Engineer: This site on a Dps-family DNA-binding ferritin-like protein from Actinomycetes mixes acidic side chains with hydrophobic ones, mostly along helices. How does a nanobody cover the greasy parts without burying charges unpaired?

The target is: MNNLLNRLVGDKKAWKRMEARAAELPADYRTVYSEMKSYMWRFTAGDGMDIVAILRDVLDLFETEAAAGRPVVEVTGTDLAAFCDAWLPEQHDAYRDKLRANLNEVAQKLS

The starting nanobody is: QVQLVESGGGLVQPGGSLRLSCAASGFTNYILLMGWYRQAPGKQRELVARFLLPKLPYYADSVKGRFTISGDNAKNTVYLQMNSLKPEDTAVYYCNALTRDSSDGDGLEEYWGQGTQVTVSS

Co-folded model of the target and the binder:
């Protein structure tokens, strides 16, 4: 995690500022932001995606909506996975499809 | 500087349809999200639909299945197709956008259109 952050962010100060901002969110937003971080880091291996830039935009959105007094579920909807996936580049969809196809190929060979 | 121009409002009978448009211009970086709010006389402005461009629509429960938000990224335009309109849909409809205006600035800037009247009456 820290090694990837050093490669992607380049400026540890910017990351620390983002973490401090996230800590000031209302509790419901803090929970969702934390889960989004955990989910999105799973997509960093082998692709070069700029997750930090995505998280910056998510954080800015959450701060804006929280200041407007909106509950977090009105921002994300009830399908949080779909909300997270909408931020990810389409290359992750193709990568997932390739992984699924590889698994199915193994099963086909055994039948 | 950022301008949101709504069009497509009007008078329609119950059960009818309207299509609203909102075109964005004058932004200096990118638009993160566009959407529609409405305000009836004596009521608070309420979210109708919004669009994390171009992948993820969200709808208020009162309009699900009747309204569809869509977008044209090449024109920086979002549309609201409103079907099966009811008298309670009568309101001024406002386009809203959250934009990243500067690469140096933190946060998003919020912009509103001037509104378009939708009236559902027999």
């Amino acid at each position: 995690m820290n090694n990837l952050l050093n490669r992607l962010v380049g400026d540890k100060k910017a990351w620390k500022r983002m973490e401090a901002r996230a800590a000031e969110l209302p509790a419901d937003y803090r929970t969702v932001y934390s889960e989004m971080k955990s989910y999105m880091w799973r997509f960093t291996a082998g692709d070069g995606m700029d997750i930090v830039a995505i998280l910056r935009d998510v954080l800015d959105l959450f701060e804006t909506e929280a200041a407007a007094g909106r509950p977090v579920v009105e921002v994300t909807g009830t399908d949080l996975a779909a909300f997270c996936d909408a931020w990810l580049p389409e290359q992750h969809d193709a990568y997932r499809d390739k992984l699924r196809a590889n698994l199915n190929e193994v099963a086909q060979k055994l039948s | 500087q950022v301008q949101l121009v709504e069009s497509g409002g009007g008078l329609v009978q119950p059960g009818g349809s309207l299509r609203l448009s909102c075109a964005a211009s004058g932004f200096t970086n990118y638009i993160l999200l566009m959407g529609w709010y409405r305000q009836a006389p004596g009521k608070q402005r309420e979210l109708v639909a919004r669009f994390l461009l171009p992948k993820l629509p969200y709808y208020a429960d009162s309009v699900k299945g009747r309204f569809t938000i869509s977008g044209d990224n090449a024109k920086n335009t979002v549309y609201l197709q409103m079907n099966s309109l009811k008298p309670e849909d009568t309101a001024v409809y406002y386009c809203n956008a959250l934009t990243r205006d500067s690469s140096d600035g933190d946060g998003l800037e919020e912009y509103w259109g001037q509104g378009t009247q939708v009236t559902v009456s027999s």

Analyst: We can compare each variant with the incumbent, the best design so far. All binding effects are estimated from modeled structures, and none has been tested experimentally. Edits always refer to the nanobody, and their contact partners to the target.

Engineer: Take Y30E+L52Y+L56Y. Tyr30 hydrogen-bonds to target Asp57, Leu52 rests against Trp87, and Leu56 against Phe83 and Ala86.

Analyst: It is predicted to destabilize the complex severely, and no reliable pose emerges. Glutamate may repel Asp57, and the tyrosines may crowd the hydrophobic patch.

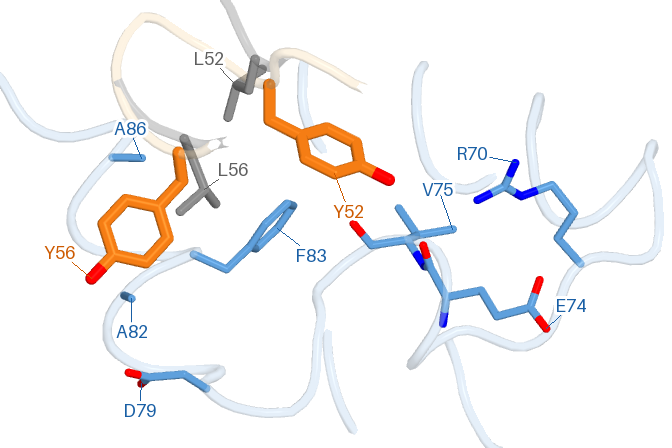
L52Y+L56Y overlaid on the incumbent's pose, with old side chains gray, new ones orange and target residues, including Phe83 and Ala86, blue. These views use one predicted model apiece and draw its polar contacts as dashes; some don't hold up in repeat predictions, and the text doesn't count them.

Engineer: And K55R+Y58E+L98I? Lys55 touches target Ala86 and hydrogen-bonds to the Leu88 backbone, Tyr58 lies against Glu74 and Gly77, and Leu98 meets Thr64.

Analyst: The calculation strongly disfavors it. Its placement is uncertain, but a new carboxylate near Glu74 is a plausible liability.

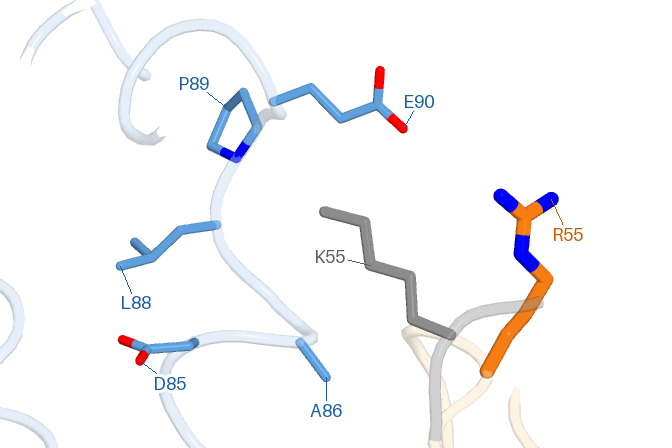
K55R overlaid on the incumbent's pose, near target Ala86 and Leu88.

Engineer: What about L52H+L56Q, replacing the leucines against target Trp87, Phe83 and Ala86?

Analyst: That is expected to reduce affinity sharply. No convincing arrangement appears, probably because polar side chains suit this nonpolar patch poorly.

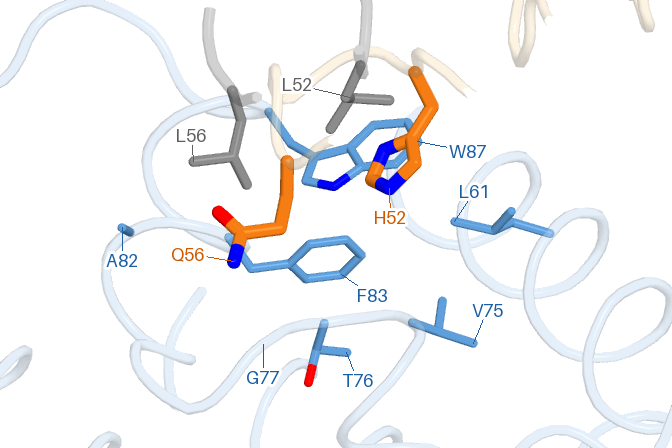
L52H+L56Q near target Phe83 and Trp87.

Engineer: Consider Y30R+R50Y+Y58H. The tyrosines contact target Asp57, Glu74 and Gly77. Arg50, though close to target Arg70, forms a salt bridge with Glu65 and hydrogen-bonds to the Glu74 and Val75 backbone.

Analyst: It is predicted to be very harmful, with the geometry unresolved. Losing Arg50's polar network could matter, though nothing isolates that edit.

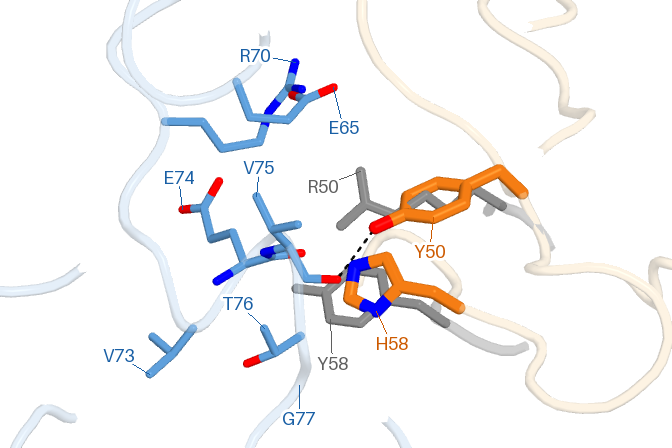
R50Y+Y58H near target Glu65, Arg70 and Glu74.

Engineer: L52F+L56F puts aromatic rings where the leucines meet target Trp87, Phe83 and Ala86. What happens?

Analyst: The pair is disfavored by the calculation and lacks a dependable pose. Hydrophobicity alone seems insufficient here, so size or shape may matter too.

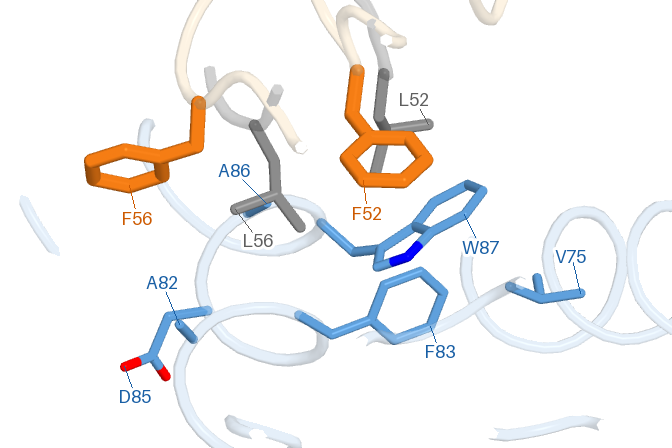
L52F+L56F near target Phe83, Ala86 and Trp87.

Engineer: And Y58W+L108S? Tyr58 contacts target Glu74 and Gly77, while Leu108 lies against Asp60 and Leu61.

Analyst: It is predicted to destabilize the complex greatly. Without a trustworthy pose, I can only suggest that tryptophan is too bulky or serine too small and polar.

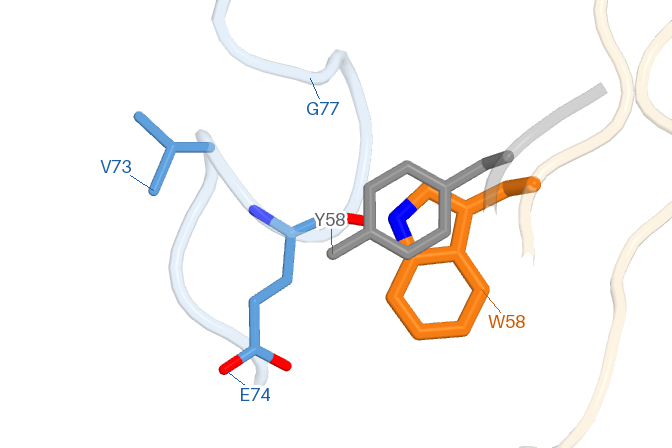
Y58W near target Val73, Glu74 and Gly77.

Engineer: What of L33V+Y58I+L98I? Leu33 grazes target Leu61, Tyr58 meets Glu74 and Gly77, and Leu98 touches Thr64.

Analyst: This is predicted to stabilize the complex greatly and becomes the incumbent. Val33 still only grazes Leu61, Ile58 settles against Thr76, and Ile98 reaches Leu61 as well as Thr64. Target Glu74 gains a hydrogen bond from nanobody Tyr37 and contact with Leu47. Meanwhile nanobody Arg50 loses its bond to the Val75 backbone, and Glu110 approaches the like-charged target Glu65. The beta-branched side chains may let the surfaces fit more closely, but no single edit can take the credit.

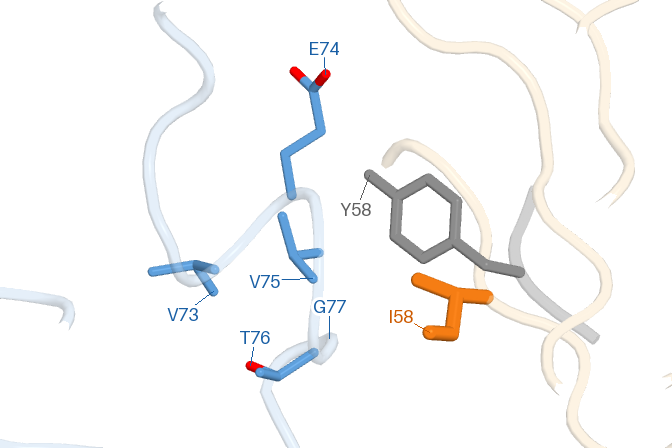
Y58I near target Glu74, Thr76 and Gly77.

Engineer: From there, K55R+E110L? Lys55 now touches target Ala86 and bonds to its backbone. Glu110 sits near Glu65 but pairs with Arg70.

Analyst: It is expected to reduce affinity substantially. Arg55 gains a salt bridge to Asp93 and bonds to the Leu88 backbone, but Leu110 merely brushes Thr64, and nanobody Tyr37 loses its bond to Glu74. That loss and the missing Arg70 pairing may outweigh the gains.

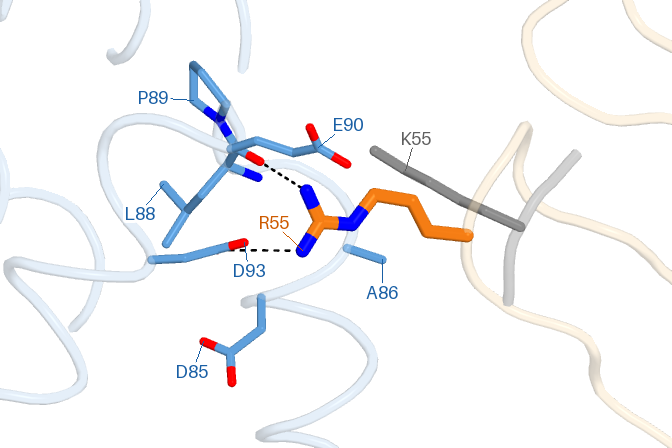
K55R near target Ala86, Leu88 and Asp93.

Engineer: How about L53I+K55Y+L108N? Leu53 contacts target Trp87, Lys55 holds Ala86, and Leu108 covers Asp60 and Leu61.

Analyst: It is predicted to be harmful. Ile53 and Tyr55 find no lasting partners, and Asn108 shifts to Thr64, suggesting poorer coverage of the hydrophobic surface.

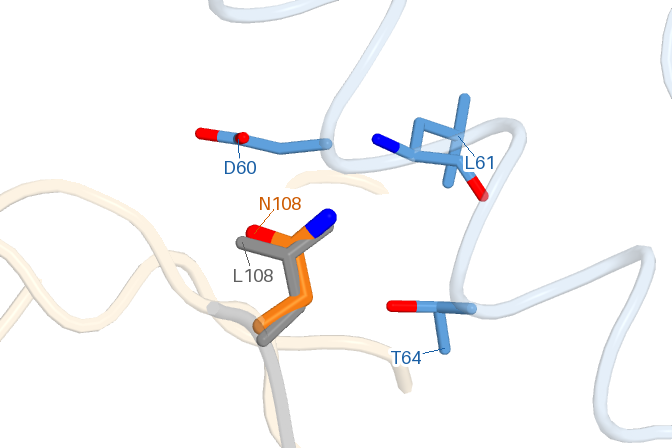
L108N near target Asp60, Leu61 and Thr64.

Engineer: And N29F+L32I? Asn29 has no consistent partner, while Leu32 touches target Leu61 and Trp87.

Analyst: The pair is expected to enhance affinity, and both edits carry forward. Phe29 also lacks a steady partner, and Ile32 keeps the same neighbors, so the contacts don't explain the gain.

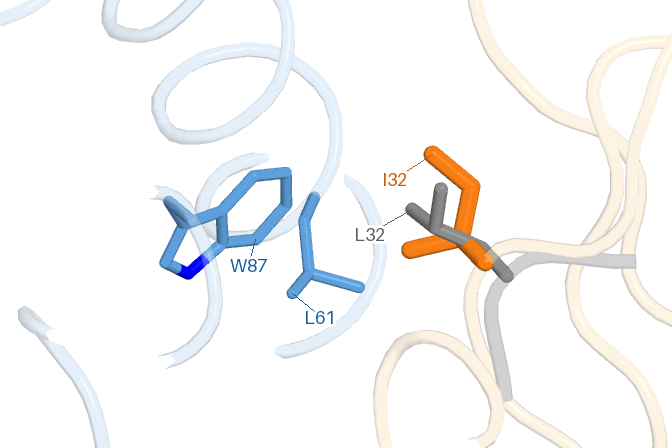
L32I near target Leu61 and Trp87.

Engineer: Consider L56M+R100Q. Leu56 rests on target Ala82, Phe83 and Ala86. Arg100 forms salt bridges with Asp57 and Asp60, close to target Arg56.

Analyst: The calculation disfavors it heavily. Met56 loses Ala86, and Gln100 disengages. Nanobody Val33 takes over Leu61 from Ile32, and Leu53 leaves Trp87. Removing the aspartates' positive partner is a likely cost, though the packing changes may contribute.

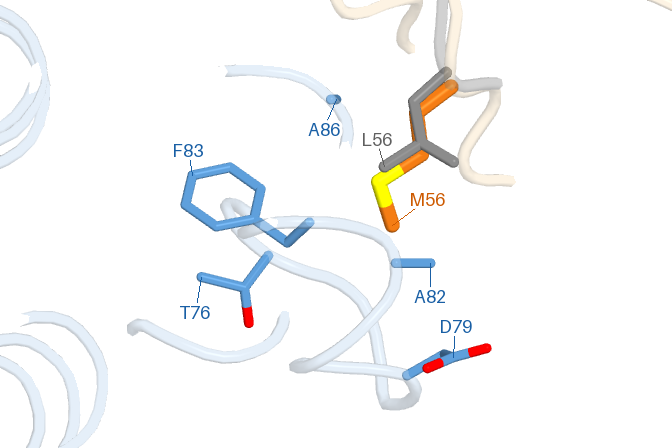
L56M near target Ala82, Phe83 and Ala86.

Engineer: What about Y30R+G107N+E110M? Tyr30 hydrogen-bonds to target Asp57, Gly107 skims Asp60, and Glu110 pairs with Arg70.

Analyst: It is predicted to destabilize the complex. Arg30 forms a salt bridge with Asp57, Asn107 has no stable contact, and Met110 lies against Ala68 and Arg70. Nanobody Asn96 gains a hydrogen bond to Arg70, but that may not repay the lost charge pair.

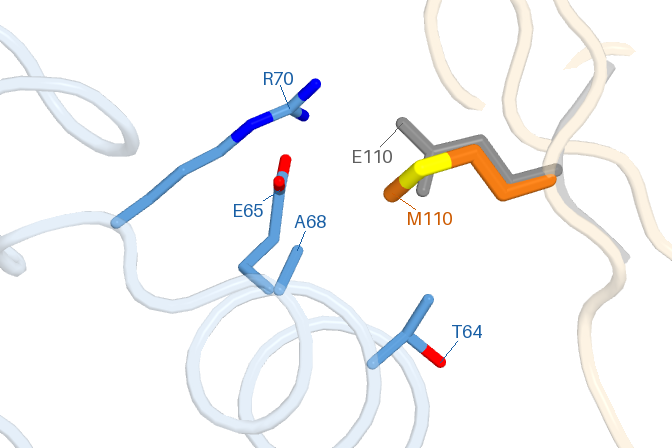
E110M near target Ala68 and Arg70.

Engineer: And R50L+L52I+I98R? Arg50 pairs with target Glu65, Leu52 now touches Phe83, and Ile98 meets Leu61, Thr64 and Glu65.

Analyst: That is predicted to be highly harmful, with no credible pose. It plausibly strips Glu65 of its partner while pushing a charge toward nonpolar Leu61.

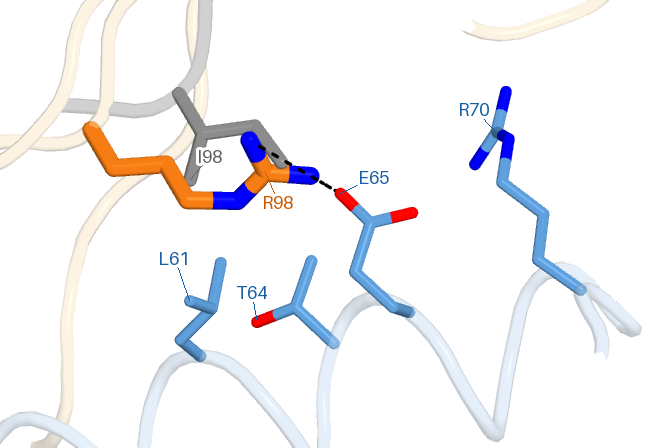
I98R near target Leu61, Thr64 and Glu65.

Engineer: Take I32L+L108Y+E110W. Ile32 contacts target Leu61 and Trp87, Leu108 contacts Asp60 and Leu61, and Glu110 pairs with Arg70.

Analyst: It is expected to reduce affinity steeply, and the placement is unreliable. The large rings may fit poorly, and tryptophan cannot supply glutamate's charge.

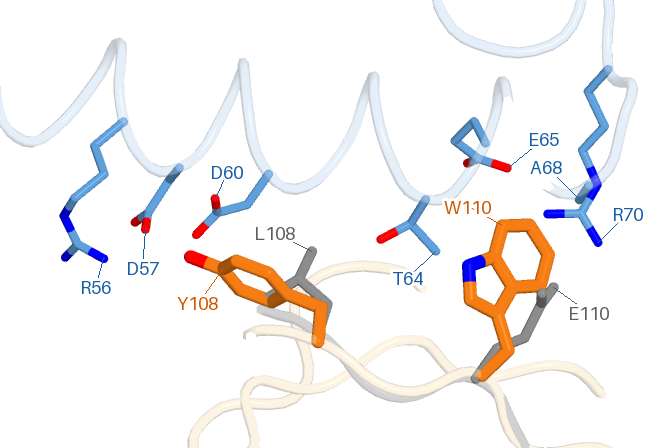
L108Y+E110W overlaid on the incumbent's pose, near target Asp60, Thr64 and Arg70.

Engineer: What of Y30F+I58V+G107L? Tyr30 bonds to target Asp57, Ile58 rests on Thr76, and Gly107 grazes Asp60.

Analyst: It is strongly disfavored by the calculation. Phe30 hardly reaches Asp57, Val58 shifts to Gly77, and Leu107 finds no regular partner. The missing hydroxyl and the lost Thr76 contact could both matter.

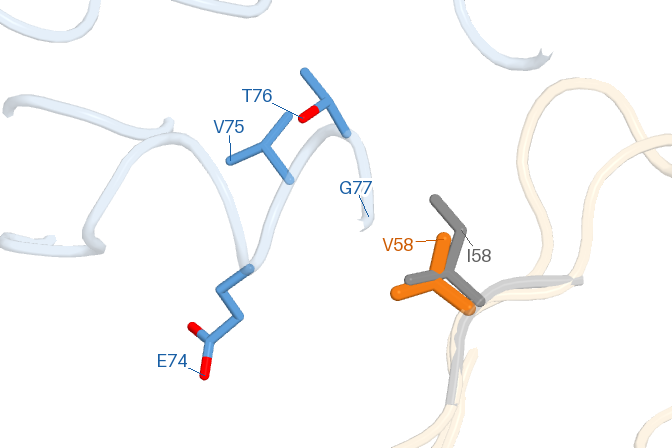
I58V near target Thr76 and Gly77.

Engineer: How about L52Y+I58Y+I98Y? Leu52 meets target Phe83, Ile58 meets Thr76, and Ile98 spans Leu61, Thr64 and Glu65.

Analyst: It is predicted to destabilize the complex badly. No clear pose emerges, perhaps because the rings need more room than these positions offer.

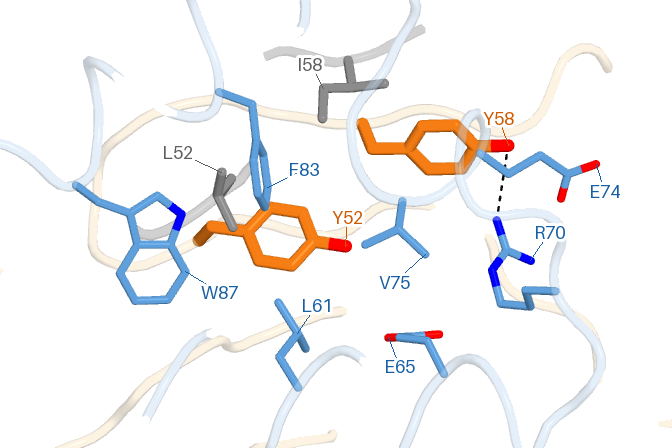
L52Y+I58Y near target Glu74, Val75 and Phe83.

Engineer: And Y30H+N96V+I98F? Tyr30 bonds to target Asp57, Asn96 has no persistent partner, and Ile98 touches Leu61, Thr64 and Glu65.

Analyst: It is predicted to be very harmful, and its geometry remains uncertain. Phenylalanine may crowd the helix, while histidine may fall short of Asp57.

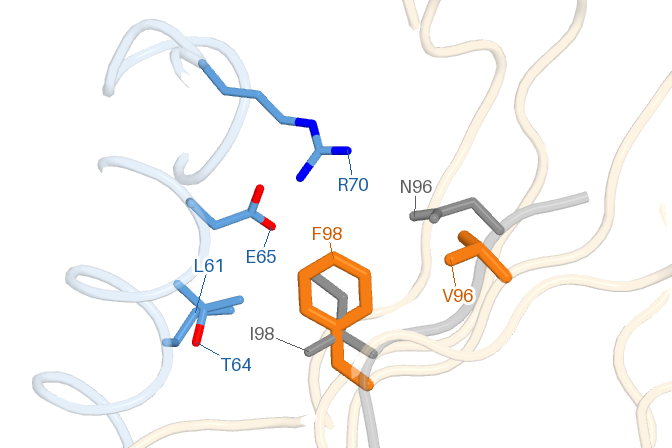
N96V+I98F near target Leu61, Thr64 and Arg70.

Engineer: Which design comes out best overall?

Analyst: The one carrying N29F+L32I+L33V+Y58I+L98I. Together these edits are expected to enhance affinity greatly over the start, although confidence in the modeled interface is only moderate.

Its sequence is: QVQLVESGGGLVQPGGSLRLSCAASGFTFYIIVMGWYRQAPGKQRELVARFLLPKLPIYADSVKGRFTISGDNAKNTVYLQMNSLKPEDTAVYYCNAITRDSSDGDGLEEYWGQGTQVTVSS

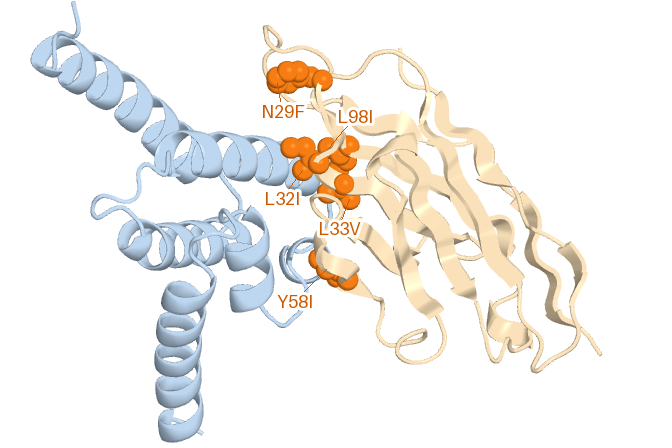
The whole final complex, with the target pale blue, the nanobody pale orange and side chains that differ from the start as orange spheres.

Engineer: So what does this target want from a binder?

Analyst: The predictions favor an aliphatic core with matched polar partners around it. Nanobody Ile32, Leu52, Leu53 and Leu56 cover target Leu61, Phe83, Ala86 and Trp87. Ile58 meets target Thr76, while Ile98 and Leu108 lie along the helix around target Leu61.

Among polar contacts, they favor keeping nanobody Arg50 with target Glu65, Arg100 with Asp57 and Asp60, and Glu110 with Arg70. Hydrogen bonds run from nanobody Tyr30 to target Asp57, Tyr37 to Arg70 and Glu74, and Lys55 to the Ala86 backbone.

They disfavor variants with aromatic or polar replacements at nanobody positions 52, 56 and 108, bulky ones at 58 and 98, or broken salt bridges, even when a new bridge forms elsewhere. Because every variant combines edits, these preferences remain inferences about individual positions.